# Antibody variants against the N-terminal domain of RimO

The target is the N-terminal MTTase domain of RimO, the ribosomal protein uS12 methylthiotransferase, from Syntrophobacter fumaroxidans. The site spans a short strand and the helices and loops around it. Every structure and effect described here is a prediction, with no binding measurements behind it.

Target sequence: KSAALVSLGCAKNLVDSESMVSQLIELGYEMTPEVSQAALILVNTCGFLESAVRESIDTVLQLAGYKASGSCEKLVVAGCMVQRYGKKLLGLLPEVDLFLGTSHCHALKSFIRDHEA

Starting antibody Fv: VH: EVQLVESGGGLVQPGRSLRLSCTASGFTFRSRQMDWVRQAPGKGLEWVAEIQNKLISYHTEYAESVKGRFTISRDDSKSIVYLQMNSLRTEDTALYYCTRYPHPGSPNIPPGDGGVWGKGTTVTVSS VL: DIQMTQSPSSVSASVGDRVTITCRASQSIGDDLNWYQQKPGKAPKLLIYKASSLQSGVPSRFSGSGSGTDFTLTISSLQPEDFASYFCQQDDGYGSTFGGGTKVEME

Predicted starting complex, target first:
């Protein structure tokens, strides 16, 4: 089973991305650069500016296409956009299986494990 | 029929603890944000706490007046939301409502279909 | 926390009157504002969501307007069942704040 990281935003996201990638590896995922073939797509967002939010939303919507027509089973959106806009994203991004704000990035493994149980 | 039924209220002394429960039926509980709102006798409404659904990591927020003392939680398998109230003070005396947050609008959930409130459970904190 | 300043705190009115209630937010909340009606001994009832959208089953004499920081609830022709307390609620982002309420009483 494979996972892909799509990193949007600034250098501040790198620590959170590394933590979340490590958690996916602990769950048995193999990381791949091929988003179209990944069973799990993790998008780490930046949402500090409105233009970054719009870009992040557009990217997530494009990636959601892989749930409908590709191999993607789980779409996870994390990072600053989620931390700031949380519940507002439910209506905009209905294909997303899990939203993780910056305060919850360390818990990715437990949320994925619970979903599978 | 959508219902929210609160329980667990009562008379307690300051400094003690109490746990409120809210049992939900008639809707997909696991997909909805749930809140506690309180109303002191003869006063206005005061939001107390919220808990998000699993999709938003069960994220919780609290009013400043209760932060550190109250804990909101949920059990999606039983369709129950809880409010654990520790270190109670006389100013916590109120009717506590459980409420289903009005959905902000999505392709799969119509906007404005929330705003369901229970009848409330009374908490009286008195020496 | 976002403060919601609701005015007036009470209004005396007669059946048929136009009643206007305002809420002002301490910072911009876009259109993330709800209006509730509460009758004595009852739980609050949602009237308006997203500043101006009428909840199902609510009479058209109720309307909401505003965005940003200034919001208005209008009852175009007061009916006997409209004597109640009214509350605004902001829900921009996480957390929520209610206004102090407005009691609409029979003159």
């Amino acid at each position: 089973k494979s996972a892909a990281l799509v990193s949007l935003g600034c250098a501040k996201n790198l620590v959170d991305s590394e933590s979340m990638v490590s958690q996916l590896i602990e769950l048995g995922y193999e990381m791949t650069p091929e988003v179209s073939q990944a069973a799990l797509i993790l998008v780490n967002t930046c949402g500090f500016l409105e233009s970054a939010v719009r870009e992040s939303i557009d990217t997530v919507l494009q990636l959601a296409g892989y749930k409908a027509s590709g191999s993607c089973e789980k779409l996870v959106v994390a990072g600053c956009m989620v931390q700031r806009y949380g519940k507002k994203l439910l209506g905009l991004l209905p294909e997303v299986d899990l939203f993780l704000g910056t305060s919850h990035c360390h818990a990715l493994k437990s949320f994925i494990r619970d979903h599978e149980a | 029929e959508v219902q929210l039924v609160e329980s667990g209220g009562g008379l307690v002394q300051p400094g003690r603890s109490l746990r409120l429960s809210c049992t939900a039926s008639g809707f997909t509980f696991r997909s909805r944000q749930m809140d506690w709102v309180r109303q002191a006798p003869g006063k206005g409404l005061e939001w107390v706490a919220e808990i998000q659904n699993k999709l938003i990591s069960y994220h919780t927020e609290y009013a400043e007046s209760v932060k550190g003392r109250f804990t909101i939680s949920r059990d999606d398998s039983k369709s129950i939301v809880y409010l654990q109230m520790n270190s109670l003070r006389t100013e916590d005396t109120a009717l506590y409502y459980c409420t289903r947050y009005p959905h902000p609008g999505s392709p799969n959930i119509p906007p404005g279909d929330g705003g369901v409130w229970g009848k409330g459970t009374t908490v009286t904190v008195s020496s | 926390d976002i403060q919601m300043t609701q005015s007036p705190s009470s209004v005396s009115a007669s059946v048929g009157d136009r009643v206007t209630i305002t809420c002002r937010a301490s910072q911009s909340i876009g259109d993330d504002l709800n209006w509730y009606q509460q009758k004595p001994g009852k739980a609050p009832k949602l009237l308006i969501y997203k500043a101006s959208s009428l909840q199902s089953g609510v009479p058209s004499r109720f309307s909401g307007s505003g965005s940003g920081t200034d919001f208005t609830l209008t009852i175009s022709s007061l009916q006997p069942e409209d004597f109640a307390s009214y509350f605004c609620q902001q829900d921009d982002g996480y957390g929520s704040t209610f206004g102090g309420g407005t009691k609409v009483e029979m003159e």

Numbering runs sequentially along each chain. At the start, heavy-chain CDR-H2 lies against the target strand at Phe99. Heavy-chain Glu50 forms a salt bridge with target Lys87, and light-chain Asp32 and Asp92 pair with target Lys88. Each trial is made from, and compared with, the best design so far, called the baseline.

## CDR-H1 beside target Lys87

Trial 1 swaps heavy-chain Gln33 to Tyr. The glutamine only grazes target Lys87. The swap is predicted to weaken binding and is dropped. No reliable pose emerges, so crowding by the larger ring is only a guess.

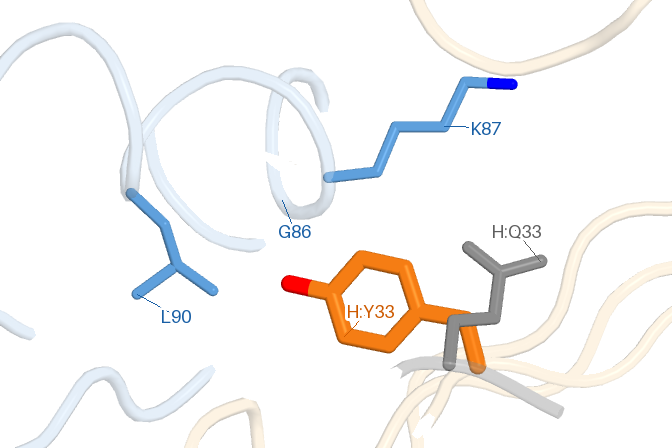
Heavy-chain Gln33 (gray) to Tyr (orange), with target Gly86, Lys87 and Leu90 (blue). The close-ups each come from a single predicted structure, whose polar contacts are dashed; the discussion ignores those that don't recur across predictions.

## The target strand and its flanks

Trial 2 swaps heavy-chain Leu55 to Lys. The leucine rests against target Leu90 and Asp97, and its backbone hydrogen-bonds to that of target Phe99. This is predicted to strengthen binding greatly, and the variant becomes the baseline. Lysine keeps those contacts and adds hydrogen bonds to the backbone of target Pro94 and Val96, while heavy-chain Lys54 gains contact with target Asp114. Its hydrocarbon stem probably stands in for leucine while its amine reaches the loop's carbonyls.

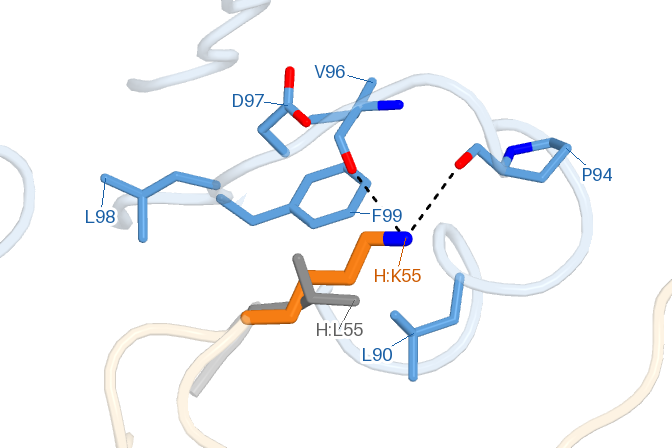
Heavy-chain Leu55 to Lys, with target Leu90, Pro94, Val96, Asp97 and Phe99.

Trial 3 combines heavy-chain Lys55 to Pro with light-chain Tyr94 to Arg. The lysine makes the contacts just described, and the tyrosine lies against target Gln83 and Gly86. The pair is predicted to destabilize the complex severely, and neither swap is kept. The pose is too uncertain to read. Proline lacks both the amine and a backbone NH, a plausible cost, but the arginine may contribute too.

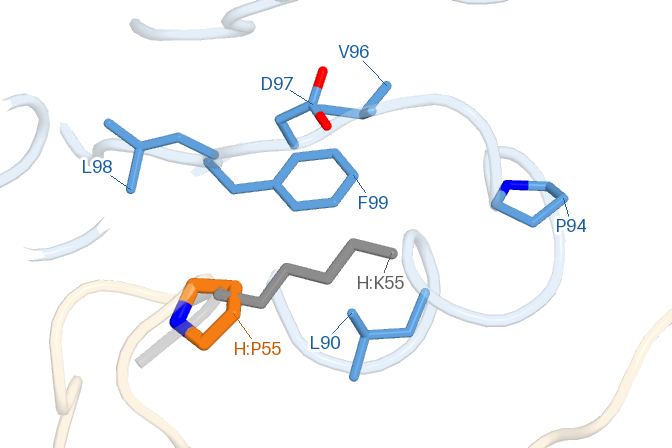
Heavy-chain Lys55 to Pro, with target Leu90, Pro94, Val96, Asp97 and Phe99.

Trial 4 swaps heavy-chain His59 to Ser. The histidine sits against target His104 and hydrogen-bonds to it. Binding is predicted to weaken sharply, so histidine stays. Serine only skims target Gln83, Ser103 and His104, and is probably too short to replace the ring. Among other shifts, heavy-chain Lys54 loses a hydrogen bond to the backbone of target Asp114, and light-chain Tyr94 trades target Gly86 for Arg84.

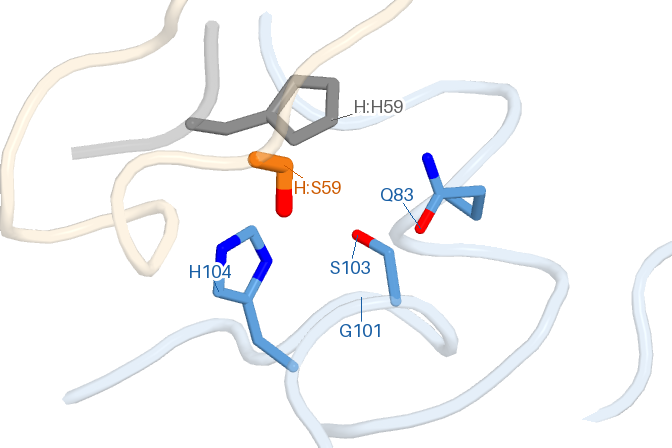
Heavy-chain His59 to Ser, with target Gln83, Ser103 and His104.

Trial 5 pairs heavy-chain Arg32 to Tyr with heavy-chain Ile56 to Leu. The arginine has no lasting target contact, while the isoleucine nestles against target Lys87, Leu90 and Phe99. Together the swaps are predicted to stabilize the complex, and both enter the baseline. Tyrosine likewise finds no consistent partner, and leucine touches the same residues as isoleucine. Its branching may fit better, but the contacts do not explain the gain, and neither swap can be credited alone.

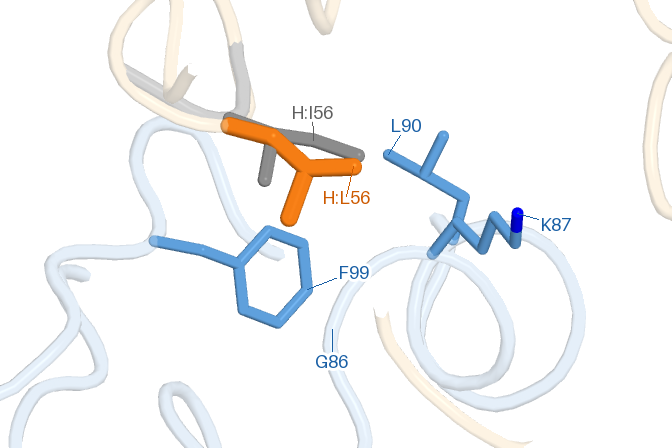
Heavy-chain Ile56 to Leu, with target Gly86, Lys87, Leu90 and Phe99.

Trial 6 swaps heavy-chain Ser57 to Gly. The serine hydrogen-bonds to the backbone of target Phe99 and touches target His104 and Phe111. The change is predicted to weaken binding greatly and is set aside. Glycine makes only faint contacts here. Losing the hydroxyl's bond to the strand is the likely cost, perhaps along with a looser loop.

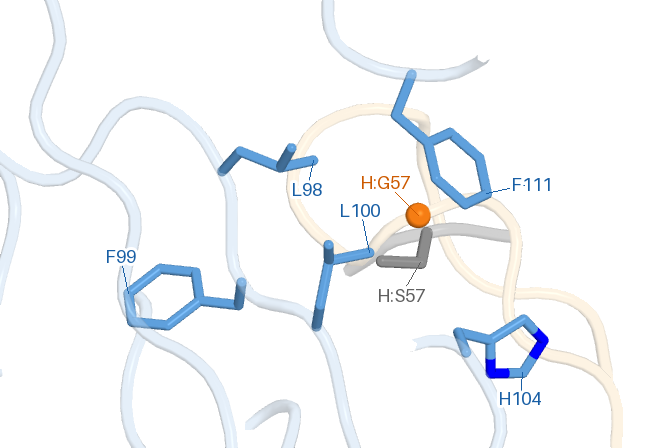
Heavy-chain Ser57 to Gly, with target Phe99, Leu100, His104 and Phe111.

Trial 7 combines heavy-chain Lys55 to Ile with heavy-chain Ser57 to Asp. In this baseline, the lysine side chain bonds to the target backbone at Val96, and the serine at Phe99. The complex is predicted to be strongly destabilized, so the baseline stands. Isoleucine touches target Leu90 and keeps the backbone pairing, while aspartate contacts target Leu100 and hydrogen-bonds to target His104. Both original side-chain bonds are gone, which probably outweighs the new one, though their shares cannot be separated.

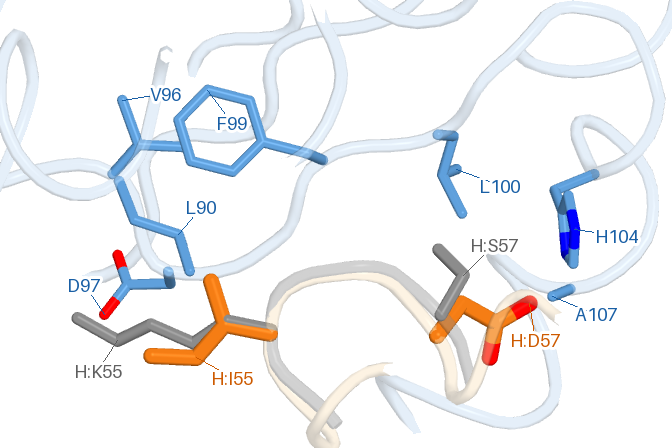
Heavy-chain Lys55 to Ile and Ser57 to Asp, with target Leu90, Val96, Phe99, Leu100 and His104.

## The CDR3 loops and neighboring CDR-H2

Trial 8 pairs heavy-chain His59 to Thr with light-chain Tyr94 to Asp. The histidine bonds to target His104, and the tyrosine covers target Gly86. These swaps are predicted to weaken binding substantially and are discarded. Threonine merely brushes target His104, aspartate hardly reaches target Gln83, and heavy-chain Gln33 loses the hydrogen bond to target Lys87 that it has in the baseline. Replacing both rings with short side chains probably leaves this flank loosely packed.

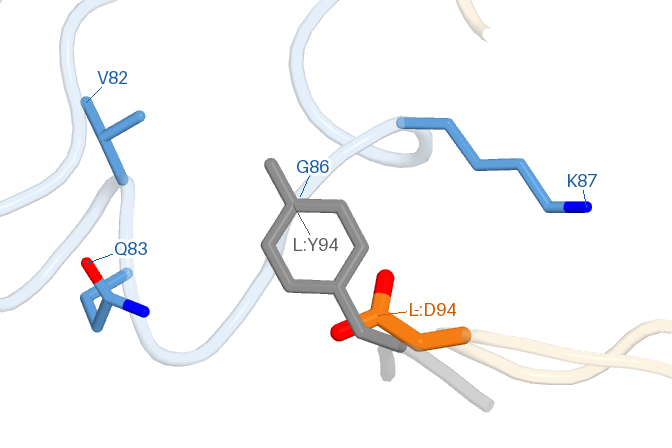
Light-chain Tyr94 to Asp, with target Val82, Gln83, Gly86 and Lys87.

Trial 9 swaps light-chain Asp91 to Glu. The aspartate has marginal contact with target Lys87. Predicted binding is essentially unchanged, and aspartate stays. Glutamate is just as peripheral, its extra length yielding no salt bridge.

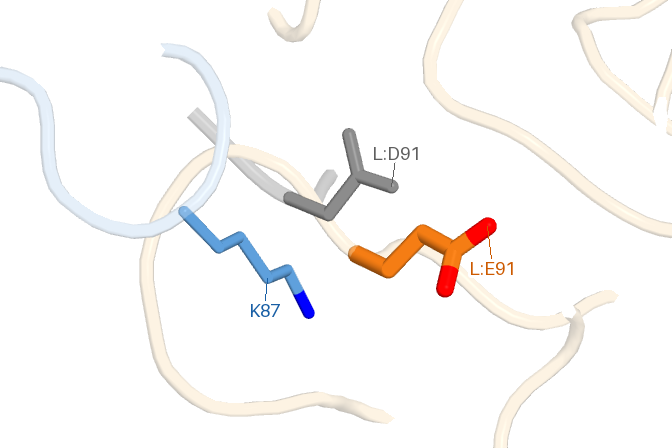
Light-chain Asp91 to Glu, with target Lys87.

Trial 10 swaps heavy-chain Gly105 to Pro. The glycine lightly touches target Gly91. The complex is predicted to be about as stable, so the baseline holds. Proline grazes target Leu90, while heavy-chain Pro104 loses its packing there, suggesting that this stretch of CDR-H3 can shift at little cost.

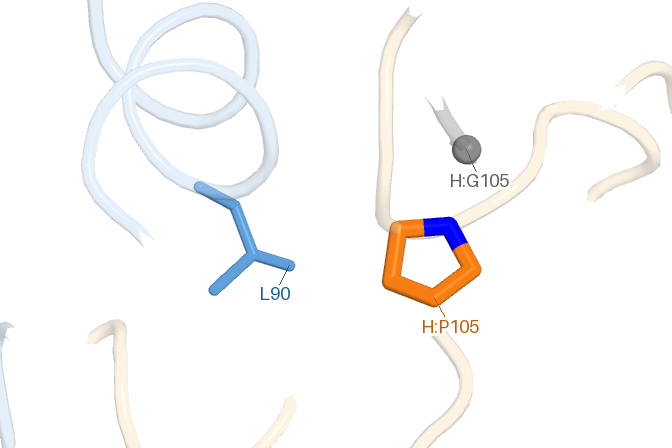
Heavy-chain Gly105 to Pro, with target Leu90 and the old binder overlaid on the new pose.

Trial 11 combines heavy-chain Pro107 to Met with light-chain Tyr94 to Met. The proline has no regular target partner, and the tyrosine rests on target Gly86. The pair is predicted to leave binding much as it is, and neither swap is carried forward. Heavy-chain Met107 stays unengaged, and light-chain Met94 skims target Gln83 and Arg84. The tyrosine ring therefore seems dispensable, at least in this combination.

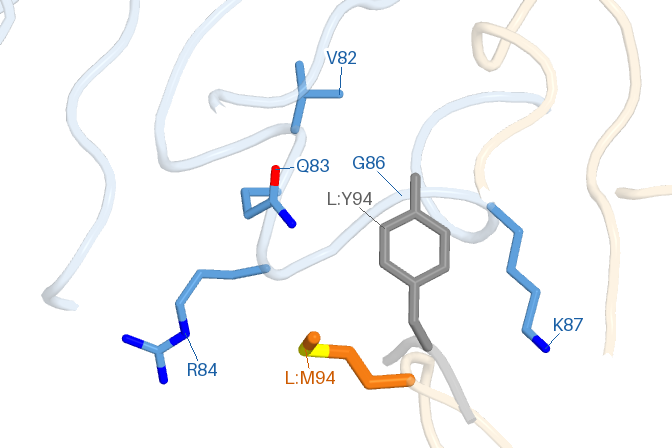
Light-chain Tyr94 to Met, with target Gln83, Arg84 and Gly86.

## Around target His104 and Leu90

Trial 12 swaps heavy-chain His59 to Gln. The histidine supplies both packing and a hydrogen bond to target His104. This is predicted to destabilize the complex, and histidine is retained. Glutamine keeps the packing without the bond, while light-chain Tyr94 gains a hydrogen bond to the backbone of target Val82. The penalty is smaller than with serine, suggesting that reach and hydrogen bonding each matter.

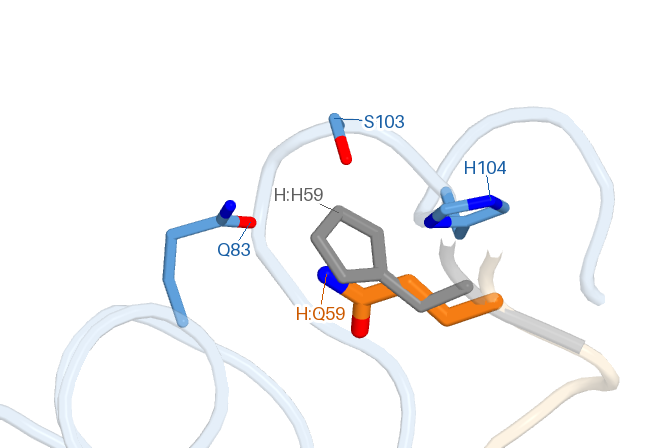
Heavy-chain His59 to Gln, with target Gln83, Ser103 and His104.

Trial 13 pairs heavy-chain Lys55 to Trp with heavy-chain Pro107 to Ile. The lysine touches target Leu90 and Asp97 and bonds to target Val96 and Phe99, while the proline has no persistent contact. Binding is predicted to weaken greatly, and both swaps are dropped. Tryptophan retains target Asp97 and the backbone pairing but loses Leu90 and Val96. Isoleucine finds no partner, and light-chain Tyr94 gains contact with target Lys87. The missing lysine is the likelier cause, though it is not tested alone.

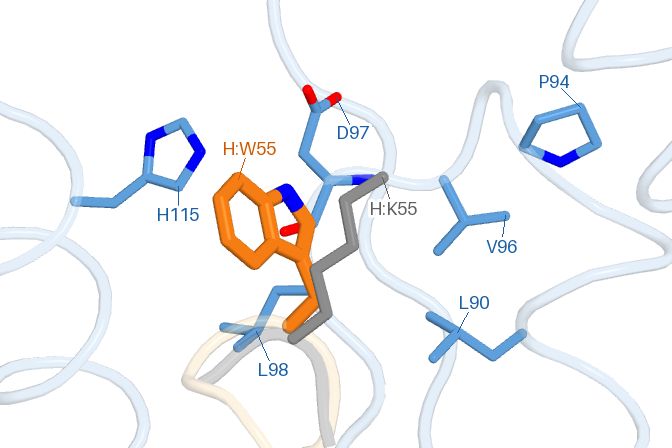
Heavy-chain Lys55 to Trp, with target Leu90, Pro94, Val96, Asp97 and His115.

Trial 14 swaps heavy-chain Leu56 to Tyr. The leucine sits among target Lys87, Leu90 and Phe99. The swap is predicted to destabilize the complex severely, so leucine remains. There is no trustworthy pose to inspect, but a space that accepts leucine or isoleucine may be too tight for a long, polar-tipped ring.

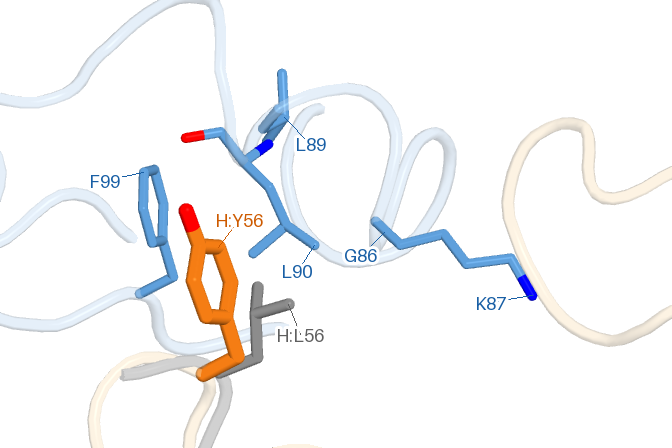
Heavy-chain Leu56 to Tyr, with target Gly86, Lys87, Leu90 and Phe99.

Trial 15 swaps heavy-chain Gly105 to His. The glycine just reaches target Gly91. No appreciable change in binding is predicted, and the baseline is kept. Histidine makes no sustained target contact, which fits a tolerant position at the rim.

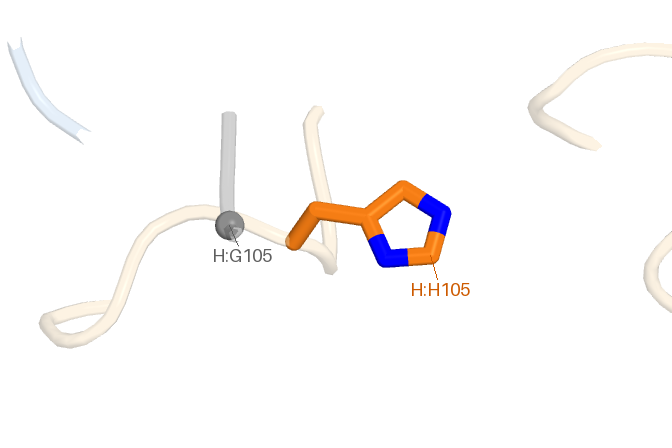
Heavy-chain Gly105 to His, with no target residue near enough to draw.

Trial 16 combines heavy-chain Asn53 to Tyr with heavy-chain Pro107 to Ile. The asparagine brushes target Leu90, and the proline has no settled contact. Predicted stability stays about level, so neither swap is adopted. Tyrosine now leans on target Leu90, and isoleucine grazes target Gly91. Further contacts appear with target His115, Phe99 and Val82, and why these additions bring no gain is unclear.

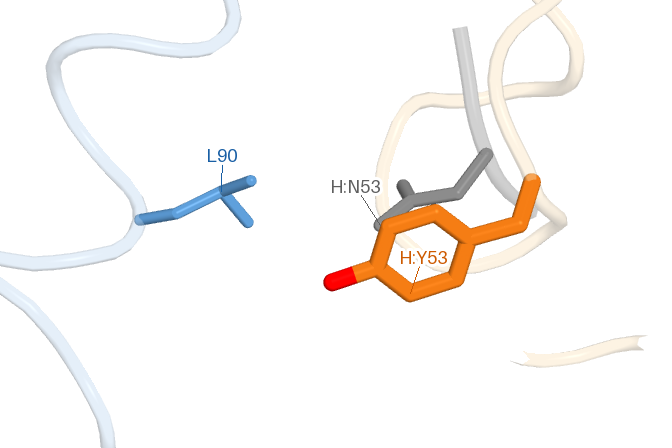
Heavy-chain Asn53 to Tyr, with target Leu90.

## The whole interface

The best design is the baseline from trial 5, carrying heavy-chain Arg32 to Tyr, Leu55 to Lys and Ile56 to Leu. Together these swaps are predicted to strengthen binding greatly over the start, with moderate confidence in the modelled interface.

Final antibody Fv: VH: EVQLVESGGGLVQPGRSLRLSCTASGFTFRSYQMDWVRQAPGKGLEWVAEIQNKKLSYHTEYAESVKGRFTISRDDSKSIVYLQMNSLRTEDTALYYCTRYPHPGSPNIPPGDGGVWGKGTTVTVSS VL: DIQMTQSPSSVSASVGDRVTITCRASQSIGDDLNWYQQKPGKAPKLLIYKASSLQSGVPSRFSGSGSGTDFTLTISSLQPEDFASYFCQQDDGYGSTFGGGTKVEME

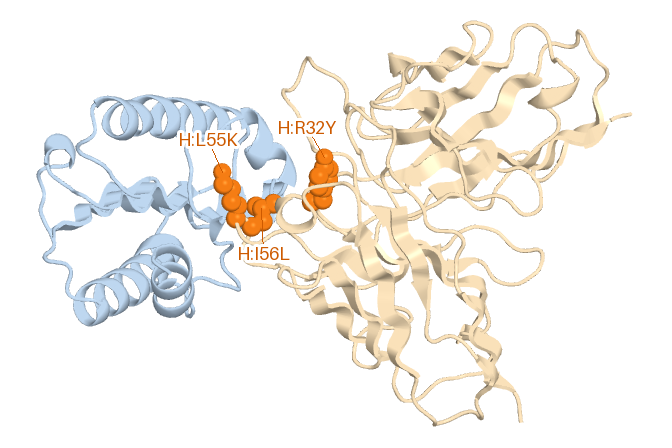
The final complex, with the target pale blue, the binder pale orange and side chains that differ from the start as orange spheres.

The predictions favor a binder anchored by CDR-H2 along the target strand. Heavy-chain position 55 does best with lysine, which both lies against target Leu90 and donates a hydrogen bond to the backbone of target Val96. Heavy-chain position 56 suits a medium aliphatic side chain, 57 a small hydroxyl that bonds to the backbone of target Phe99, and 59 a histidine against target His104. Acidic partners for target Lys87 and Lys88 persist from start to finish, although no trial replaces those salt bridges.

Light-chain position 91 and heavy-chain positions 53, 105 and 107 tolerate the swaps tried without predicted benefit. The predictions argue against tyrosine at heavy-chain 33 or 56, against shortening heavy-chain 57 or 59, and against swaps that give up side-chain hydrogen bonds from heavy-chain 55 and 57 to the target backbone.